# A nanobody against a DUF2513 domain-containing protein

The target was a DUF2513 domain-containing protein from Celeribacter halophilus.

Target sequence: MKRDPQIVRKILLEMETSEVNHFEEKLAIRGVLSKADTEQGKQNRTRAEHIRWMMDEGLIGMVPGSDVHVRVTAKGCDFLDAVRNDKIWKRTLDKLKVVGGEASLDVIKSIASKILLSVIESGLNQ

Starting nanobody, numbered sequentially along the chain: EVQLVESGGGLVQPGGSLRLSCAASGRTSSLSGAGWYRQAPGKGRELVAGIFLRSGDAGYADSVKGRFTISRDNAKNTLYLQMNSLRPEDTAVYYCAFRLRGRILFFPEDMAYWGQGTLVTVSS

Structure prediction before any mutation:
Amino acid sequence: MKRDPQIVRKILLEMETSEVNHFEEKLAIRGVLSKADTEQGKQNRTRAEHIRWMMDEGLIGMVPGSDVHVRVTAKGCDFLDAVRNDKIWKRTLDKLKVVGGEASLDVIKSIASKILLSVIESGLNQ
Amino acid sequence: EVQLVESGGGLVQPGGSLRLSCAASGRTSSLSGAGWYRQAPGKGRELVAGIFLRSGDAGYADSVKGRFTISRDNAKNTLYLQMNSLRPEDTAVYYCAFRLRGRILFFPEDMAYWGQGTLVTVSS
């Protein structure tokens, strides 16, 4: 599976709206059953694989007492806080191109956080 | 540790029915989901049906929807697959598998315990 941090950010943004439980139920089995020979099937499978990656990284986890619902963890919230702003995210992606576009989620968060801090400090000086 | 015992496979004519069973024993309190997978000769192992053990929510491959029913008996820790209106393309080795808590997806890589497999042959 090719890891795409834009998909990670998209999923976290969607989960903030409380609609994620319906998505995750639909993907928990369907994503695995989807064939890669249709566009919708490719999207379903890609999303399911990214959900697995995000769970492995601790960005999302199971709701306590549930076997079917997931939630964004504190680590996931911290990641989203760093990357939520579109201008910050674009600059983060631009810096990632310098290293070939591949980096761990921790490195991506660090880059985004530094850019965000720089923007905040610039605003305070005005 | 969890041990799985599968049963119920065999030879059946097209249009016939079979019921597969998979009994789990051992430390079953850590299990959260289960599924039936099948593997035809020369092909990879594919999910046929999956179920969340607590809620009973289930999903099916399009090729079996309306014909197959996955179910479980939590008191007996047993998983079932009722297969109706069987077709020659359903011929495969069928495997049960169980998933530990902390996972939500049903990729083969997400399953912790696998049965030995039971052959289902659909032929006139």
């Amino acid at each position: 599976m090719k890891r795409d941090p834009q998909i990670v950010r998209k999923i976290l943004l969607e989960m903030e709206t409380s609609e994620v439980n319906h998505f995750e139920e639909k993907l928990a089995i369907r994503g695995v059953l989807s064939k890669a020979d249709t566009e919708q099937g490719k999207q379903n499978r890609t999303r399911a694989e990214h959900i697995r990656w995000m769970m492995d990284e601790g960005l999302i986890g199971m709701v306590p007492g549930s076997d079917v619902h997931v939630r964004v963890t504190a680590k996931g919230c911290d990641f989203l806080d760093a990357v939520r702003n579109d201008k910050i995210w674009k600059r983060t992606l631009d810096k990632l191109k310098v290293v070939g576009g591949e980096a761990s989620l921790d490195v991506i968060k660090s880059i985004a956080s530094k850019i965000l801090l720089s923007v905040i400090e610039s605003g305070l000086n005005q | 540790e969890v041990q799985l015992v599968e049963s119920g496979g065999g030879l059946v004519q097209p249009g016939g029915s079979l019921r597969l069973s998979c009994a789990a024993s051992g430390r079953t309190s850590s299990l959260s989901g289960a599924g039936w997978y099948r593997q035809a000769p020369g092909k990879g192992r594919e999910l046929v049906a999956g179920i969340f053990l607590r809620s009973g929510d289930a999903g099916y491959a399009d090729s079996v929807k309306g014909r197959f029913t996955i179910s479980r008996d939590n008191a007996k820790n047993t998983l079932y697959l009722q297969m109706n209106s069987l077709r020659p393309e359903d011929t495969a080795v069928y495997y049960c598998a169980f998933r530990l808590r902390g996972r939500i997806l049903f990729f083969p890589e997400d399953m912790a315990y696998w049965g030995q497999g039971t052959l289902v042959t659909v032929s006139s």

All structures and binding effects described here were predicted by computation, and none was measured in a laboratory.

## The three CDR loops

The first mutant combined G59L in CDR2 with D110T in CDR3. G59 had only grazed the target's I29 and L33, while D110 formed a salt bridge with target R52. Predicted binding was reduced, and the starting design remained the running best. The mutant gave no reliable pose. Threonine cannot make a salt bridge, which may have mattered, but the two edits could not be judged separately.

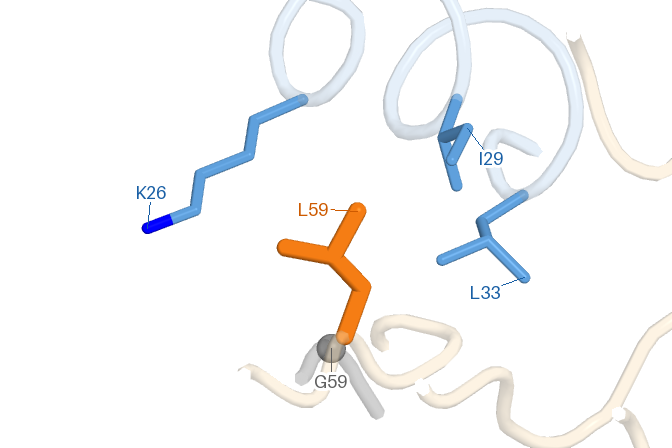
G59L is shown near target K26, I29 and L33, with the old side chain gray, the new one orange and target residues blue, as in all close-ups. Each close-up shows one of several predicted models, with close polar atoms joined by dashes; the discussion ignores those that don't recur across predictions.

L105W changed a CDR3 leucine that rested against target A28, A48, I51 and R52. This mutant was predicted to bind worse and was set aside. Its placement was uncertain, though the fused rings of tryptophan may have been too bulky for the space.

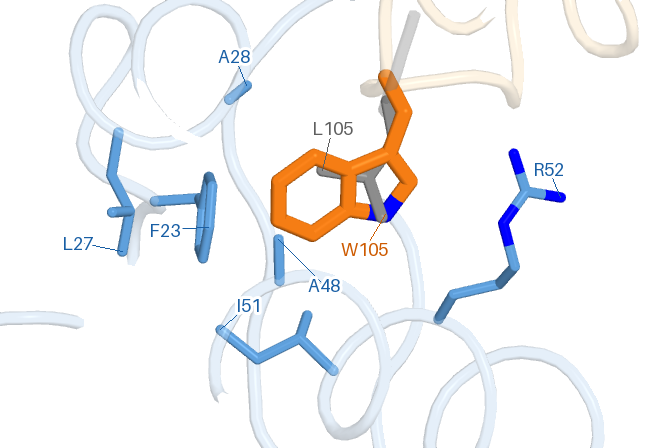
L105W is shown among target F23, L27, A28, A48, I51 and R52.

In CDR1, S32N replaced a serine lying against target D67. Predicted binding was essentially unchanged, and serine was kept. Asparagine met the same aspartate, so one small polar side chain apparently served as well as the other.

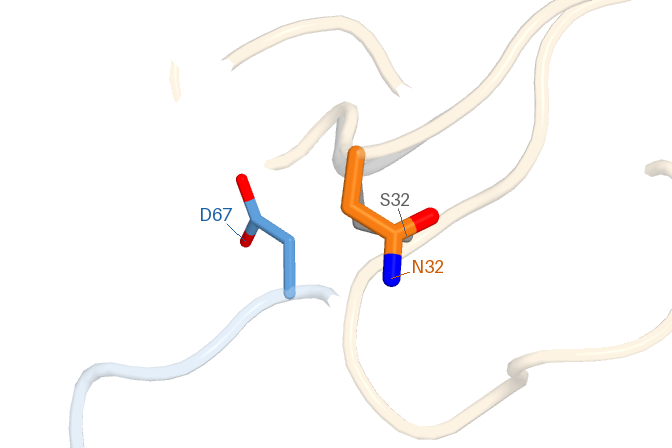
S32N appears beside target D67.

R54H altered a CDR2 arginine that hydrogen-bonded to the backbone of target G65 and leaned on target D67. Predicted affinity fell, so R54 stayed. No dependable structure emerged. Histidine is shorter and mostly uncharged, and it probably could not match arginine's reach or its attraction to this acidic loop.

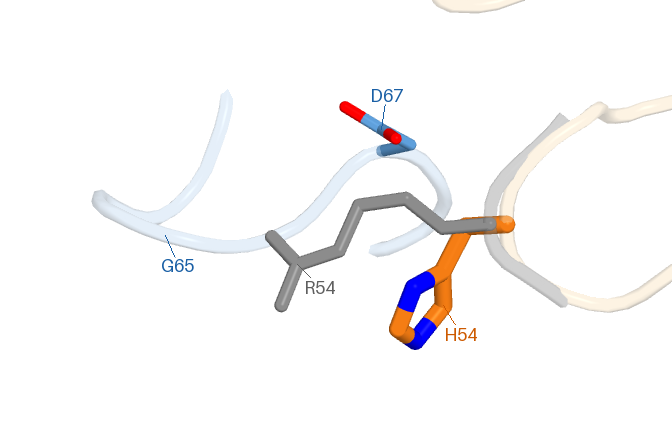
R54H is drawn with target G65 and D67.

L105Y put a tyrosine in place of the leucine that touched target A28, A48, I51 and R52. The mutant came out ahead in the prediction and became the running best. Y105 lay against target L27, A28, A48 and I51 and hydrogen-bonded to target E24. A single ring with a polar tip seemed to suit a hydrophobic site with an acidic rim, where the larger tryptophan had not.

Other contacts changed too. Binder R99 gained a hydrogen bond to the backbone of target D67, binder E109 formed a salt bridge with target R45, and binder R103 came near the like charge of target R52. The binder's R101, I104 and F107 lost their respective contacts with target D67, V68 and E49.

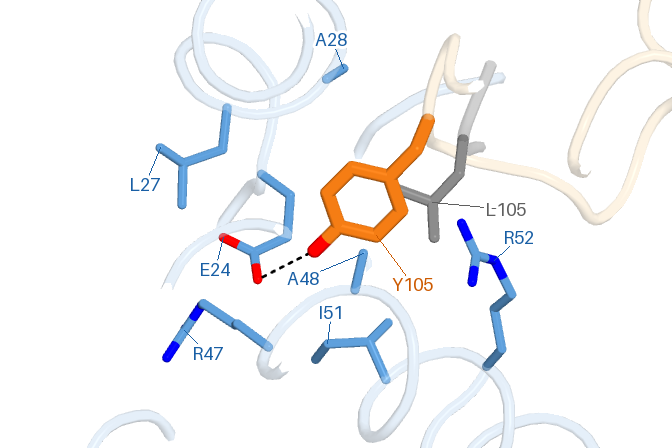
L105Y is shown with target E24, L27, A28, A48, I51 and R52.

## The helical face and its charged borders

F107A removed a CDR3 ring that sat on target V32, R45 and A48. Predicted binding was greatly reduced, and the edit was dropped. The mutant could not be placed with confidence, but a methyl group would be expected to leave bare much of the surface that phenylalanine had covered.

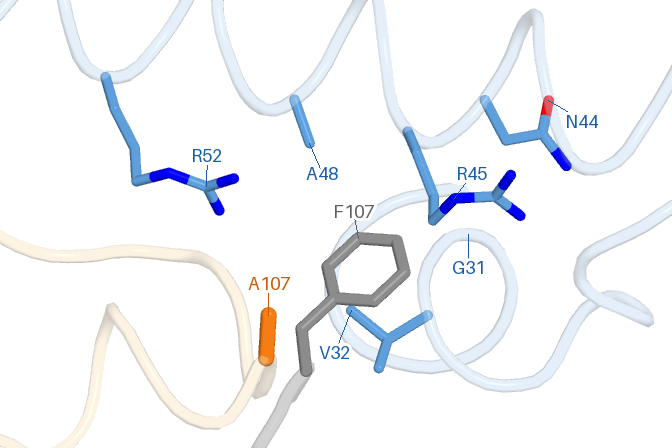
F107A is shown against target G31, V32, N44, R45, A48 and R52.

D57S neutralized a CDR2 aspartate that lay near another negative charge, target E25. The prediction put this mutant about level with the running best, which kept D57. Serine made no lasting contact with the target. Any repulsion it relieved was presumably weak, as is common between charges screened by water.

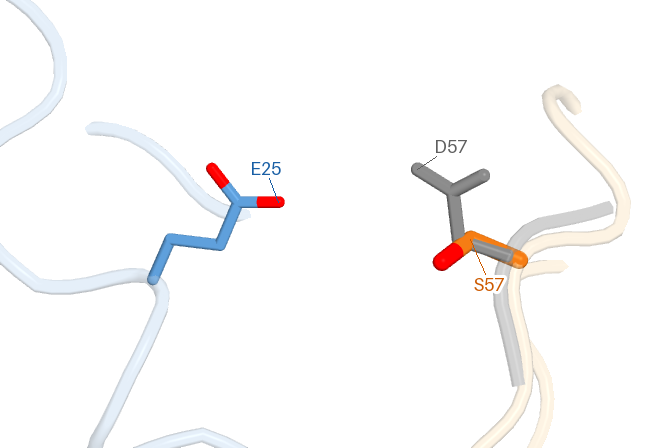
D57S appears next to target E25.

D110Y exchanged the aspartate paired with target R52 for an aromatic residue. It was predicted to destabilize the complex and was not retained. The tyrosine only brushed target A48, E49 and R52, although binder R101 regained its salt bridge with target D67. A loosely seated ring was probably a poor substitute for the charge pair.

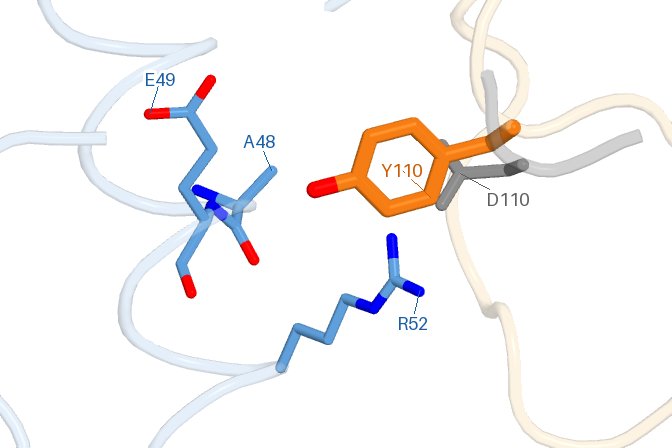
D110Y is drawn with target A48, E49 and R52.

## Around the target's D67 loop

S32Q lengthened the CDR1 side chain that touched target D67. Predicted affinity stayed about the same, and the running best kept its serine. Glutamine made only glancing contact with target S66 and D67, and binder R54 no longer rested on D67. As with asparagine, an amide here seemed to offer nothing extra.

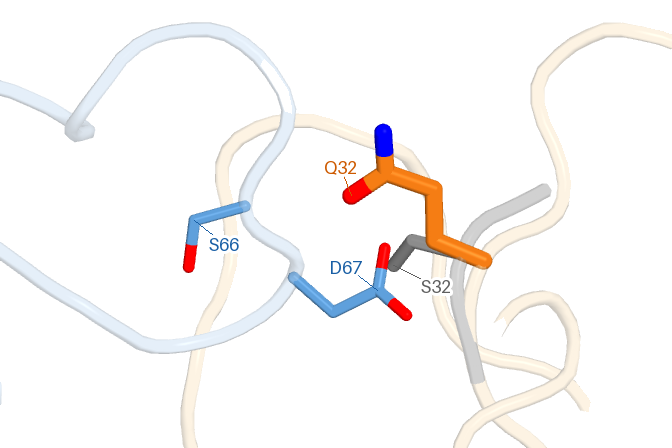
S32Q is shown beside target S66 and D67.

The next mutant paired S32K with R103G. S32 had lain against target D67, and R103 in CDR3 near the like charge of target R52. The pair came out far behind in the prediction and was discarded. Neither new residue held a steady contact, and binder R54 lost its hydrogen bond to target G65 along with its packing and salt bridge with D67. Binder F52 and I104 picked up contacts with target D67 and E25, respectively. Lysine may have displaced R54, or glycine may have loosened CDR3, but neither edit was tested alone.

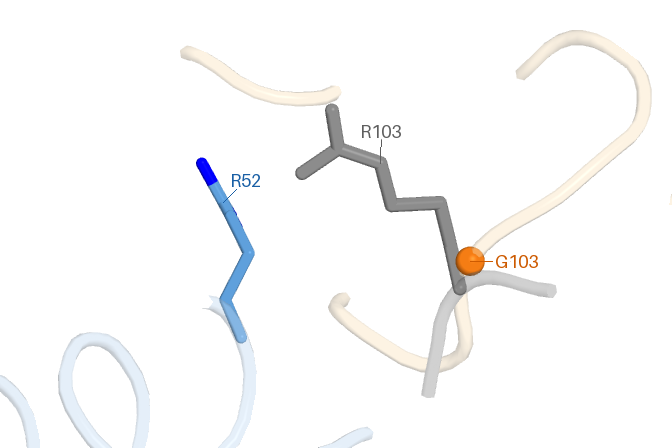
R103G is shown with target R52.

G59R and R99K were made together. G59 had scarcely reached target I29, and R99 in CDR3 had hydrogen-bonded to the backbone of target D67. Predicted binding was improved, and both edits joined L105Y in the running best. R59 settled against target I29, despite the nearby positive charge of target R30, while K99 had no steady partner on the target.

Around the target's loop, binder R101 recovered its salt bridge with D67 and binder F52 came to touch that residue. Binder R54 gave up D67 and lay against target G65. The gain could have come from the new packing at position 59, from this exchange of partners, or from both.

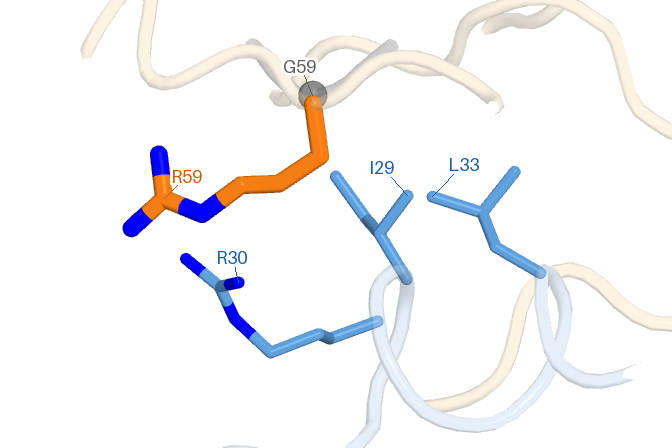
G59R is drawn near target I29, R30 and L33.

## The hydrophobic centre

I104V and Y105W changed adjacent CDR3 residues. In the running best, I104 touched target E25, A28, M55, M62 and V70. Y105 touched target E25, L27, A28, A48 and I51, with its hydrogen bond now modelled to E25. The mutant was predicted to bind far worse, and neither edit was kept. There was no trustworthy pose to inspect. The result agreed with the earlier suggestion that tryptophan fitted poorly, though shortening I104 may also have contributed.

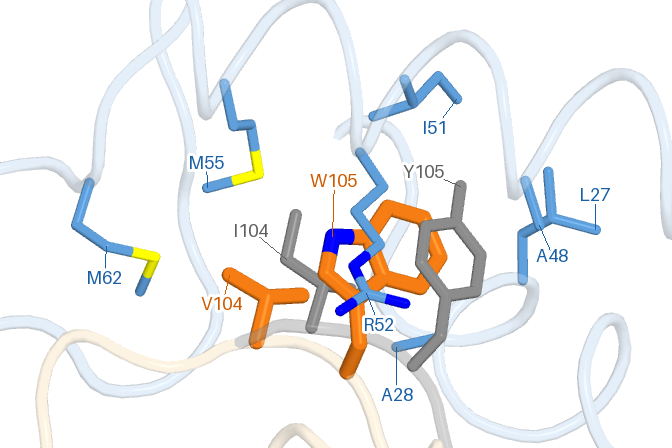
Y105W and I104V are shown among target L27, A28, A48, I51, R52, M55 and M62.

F52N put a small amide in place of a CDR2 ring that contacted target A28, I29, D67 and V68. Predicted affinity fell sharply, and F52 stayed. Asparagine hydrogen-bonded to target D67, but the nanobody shifted. Its framework residue L47 left target V32, and its R54 lost the bond to target G65. The ring had probably helped to seat the whole binder in a way that a polar contact could not.

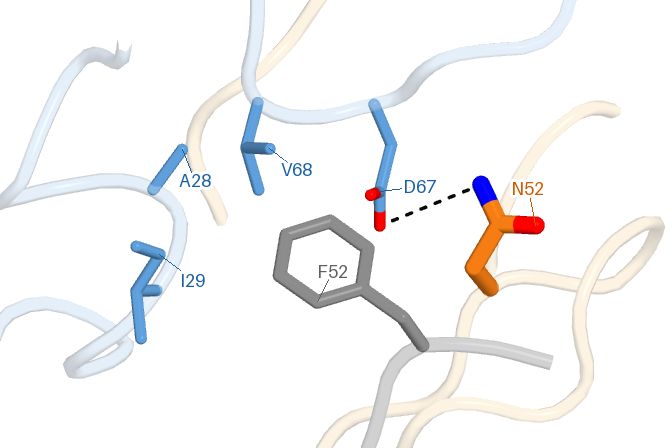
F52N appears with target A28, I29, D67 and V68.

Y105N replaced the tyrosine that bonded to target E25 and lay against L27, A28, A48 and I51. Predicted binding was much reduced, leaving the running best as it was. N105 hydrogen-bonded to the backbone of target A48 but lacked the ring's packing, and binder F52 lost contact with target A28. Taken with leucine and tryptophan, this suggested that the site needed filling to the proper size, and that hydrogen bonding alone was insufficient.

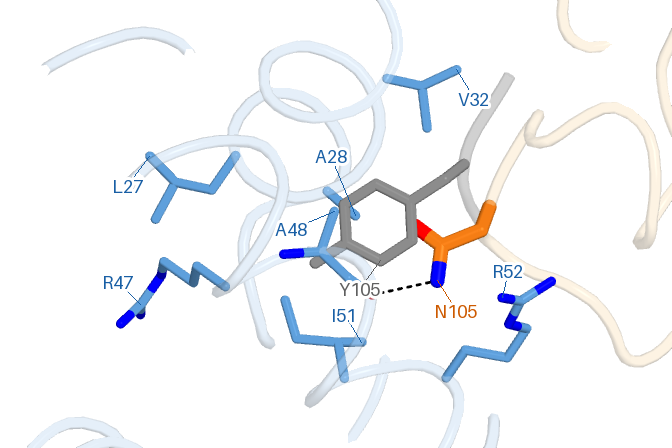
Y105N is drawn among target L27, A28, V32, A48, I51 and R52.

F107L substituted a branched aliphatic side chain for the ring on target V32, R45 and A48. The mutant finished far behind in the prediction and was set aside. Leucine still met V32 and R45 but no longer reached A48. Target V32 also lost its contact with binder L47 and gained one with binder Y105. Hydrophobic character was apparently not enough without the length and flat face of phenylalanine.

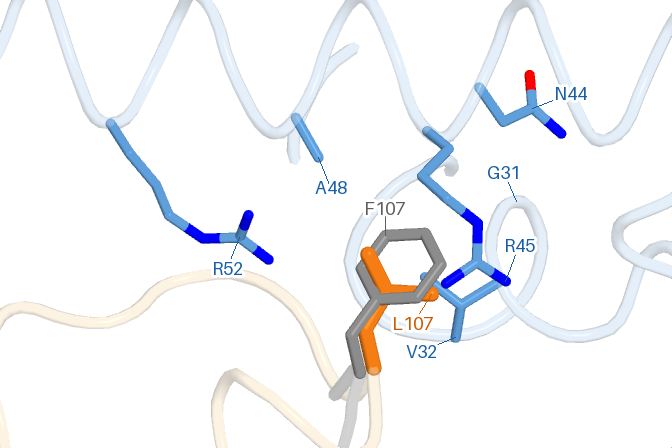
F107L is shown against target G31, V32, N44, R45, A48 and R52.

Another CDR3 mutant carried G102A and F107V. G102 had skimmed target M55 and M62, while F107 covered target V32, R45 and A48. The edits were predicted to destabilize the complex strongly and were dropped. A102 only grazed M55, and V107 lay on target V32 and L33. The binder moved, with its F52 leaving target A28 and I29 and its R103 meeting target R52 and D56. The alanine's share was unknown, but the loss was consistent with the other small replacements for F107.

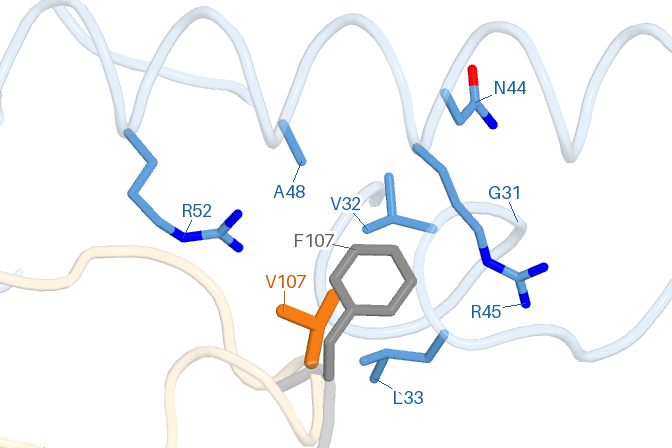
F107V is drawn with target V32, L33, R45, A48 and their neighbours.

## The charged rim near target R30 and R52

R59Y was combined with D110Y. R59 had rested on target I29 close to R30, and D110 had formed its salt bridge with target R52. Predicted affinity fell steeply, and both edits were rejected. Y59 touched I29 and R30 and hydrogen-bonded to target E25, while Y110 lay on R52 and bonded to the backbone of target A48.

Meanwhile, binder Y105 lost its hold on E25, and binder F52 lost target A28. The new contacts may thus have come at the expense of more useful ones. D110Y had already lowered predicted binding alone, but the effect of R59Y was not isolated.

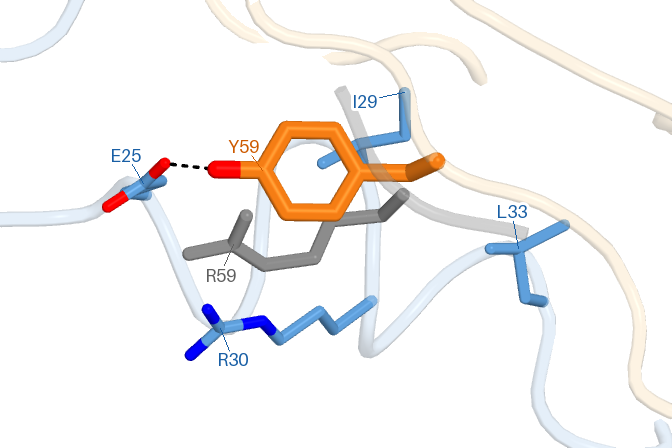
R59Y appears beside target E25, I29, R30 and L33.

E109R reversed the charge of a CDR3 glutamate that formed a salt bridge with target R45. Predicted affinity rose, and the mutant became the running best. R109 paired with target E49 and lay against target R52 despite their like charges, and binder F107 gained a contact with target G31. This helix offered partners of either sign. Arginine probably benefited from adding packing to a salt bridge, with the neighbouring binder D110 perhaps tempering the repulsion from R52.

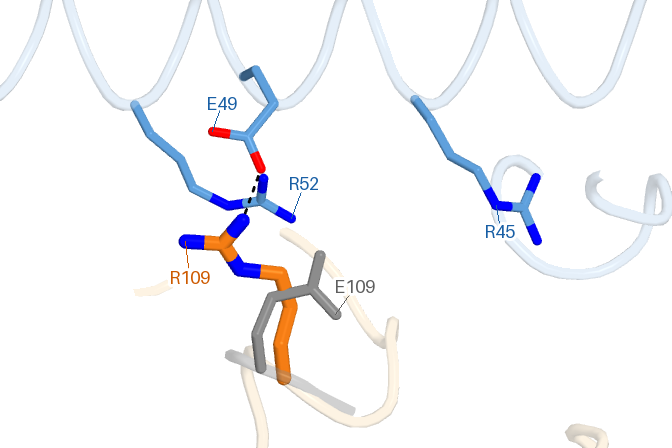
E109R is shown with target R45, E49 and R52.

## The interface as a whole

The best design overall carried G59R, R99K, L105Y and E109R. It was predicted to bind far better than the starting nanobody, and its interface was modelled with confidence.

Final sequence: EVQLVESGGGLVQPGGSLRLSCAASGRTSSLSGAGWYRQAPGKGRELVAGIFLRSGDARYADSVKGRFTISRDNAKNTLYLQMNSLRPEDTAVYYCAFKLRGRIYFFPRDMAYWGQGTLVTVSS

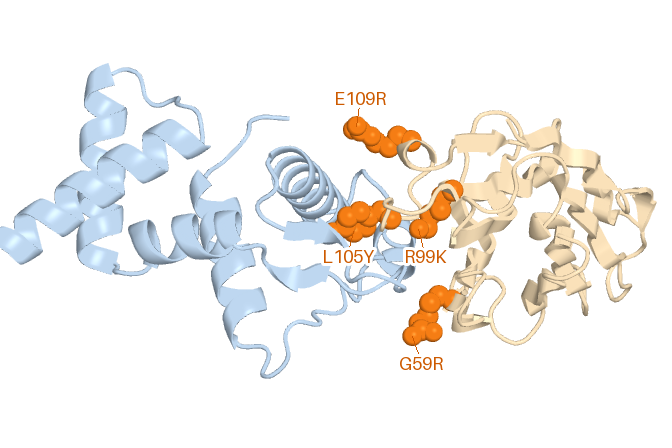
The whole final complex is shown with the target pale blue, the binder pale orange and the side chains that differ from the start as orange spheres.

The predictions favored a binder with a closely fitted aromatic centre. This meant phenylalanine at 52 against target A28, I29 and V68, phenylalanine at 107 across target V32, R45 and A48, and tyrosine at 105, with its ring among target L27, A28, A48 and I51 and its hydroxyl at a nearby glutamate. The binder's L47, I104 and F106 extended this hydrophobic surface, though none was varied alone.

Around the centre, the predictions favored arginine at 54 to reach the backbone of target G65, aspartate at 110 opposite target R52, and arginine at 109 opposite target E49. Arginine at 59 and lysine at 99 were favored as a pair. Amides at binder position 32 and serine at 57 made little predicted difference.

The changes to avoid, by these predictions, were smaller side chains at 107, asparagine at 52 or 105, tryptophan at 105, histidine at 54 and loss of the negative charge at 110. A new hydrogen bond did not make up for a lost ring, and it accompanied better predicted binding where the central hydrophobic packing was preserved.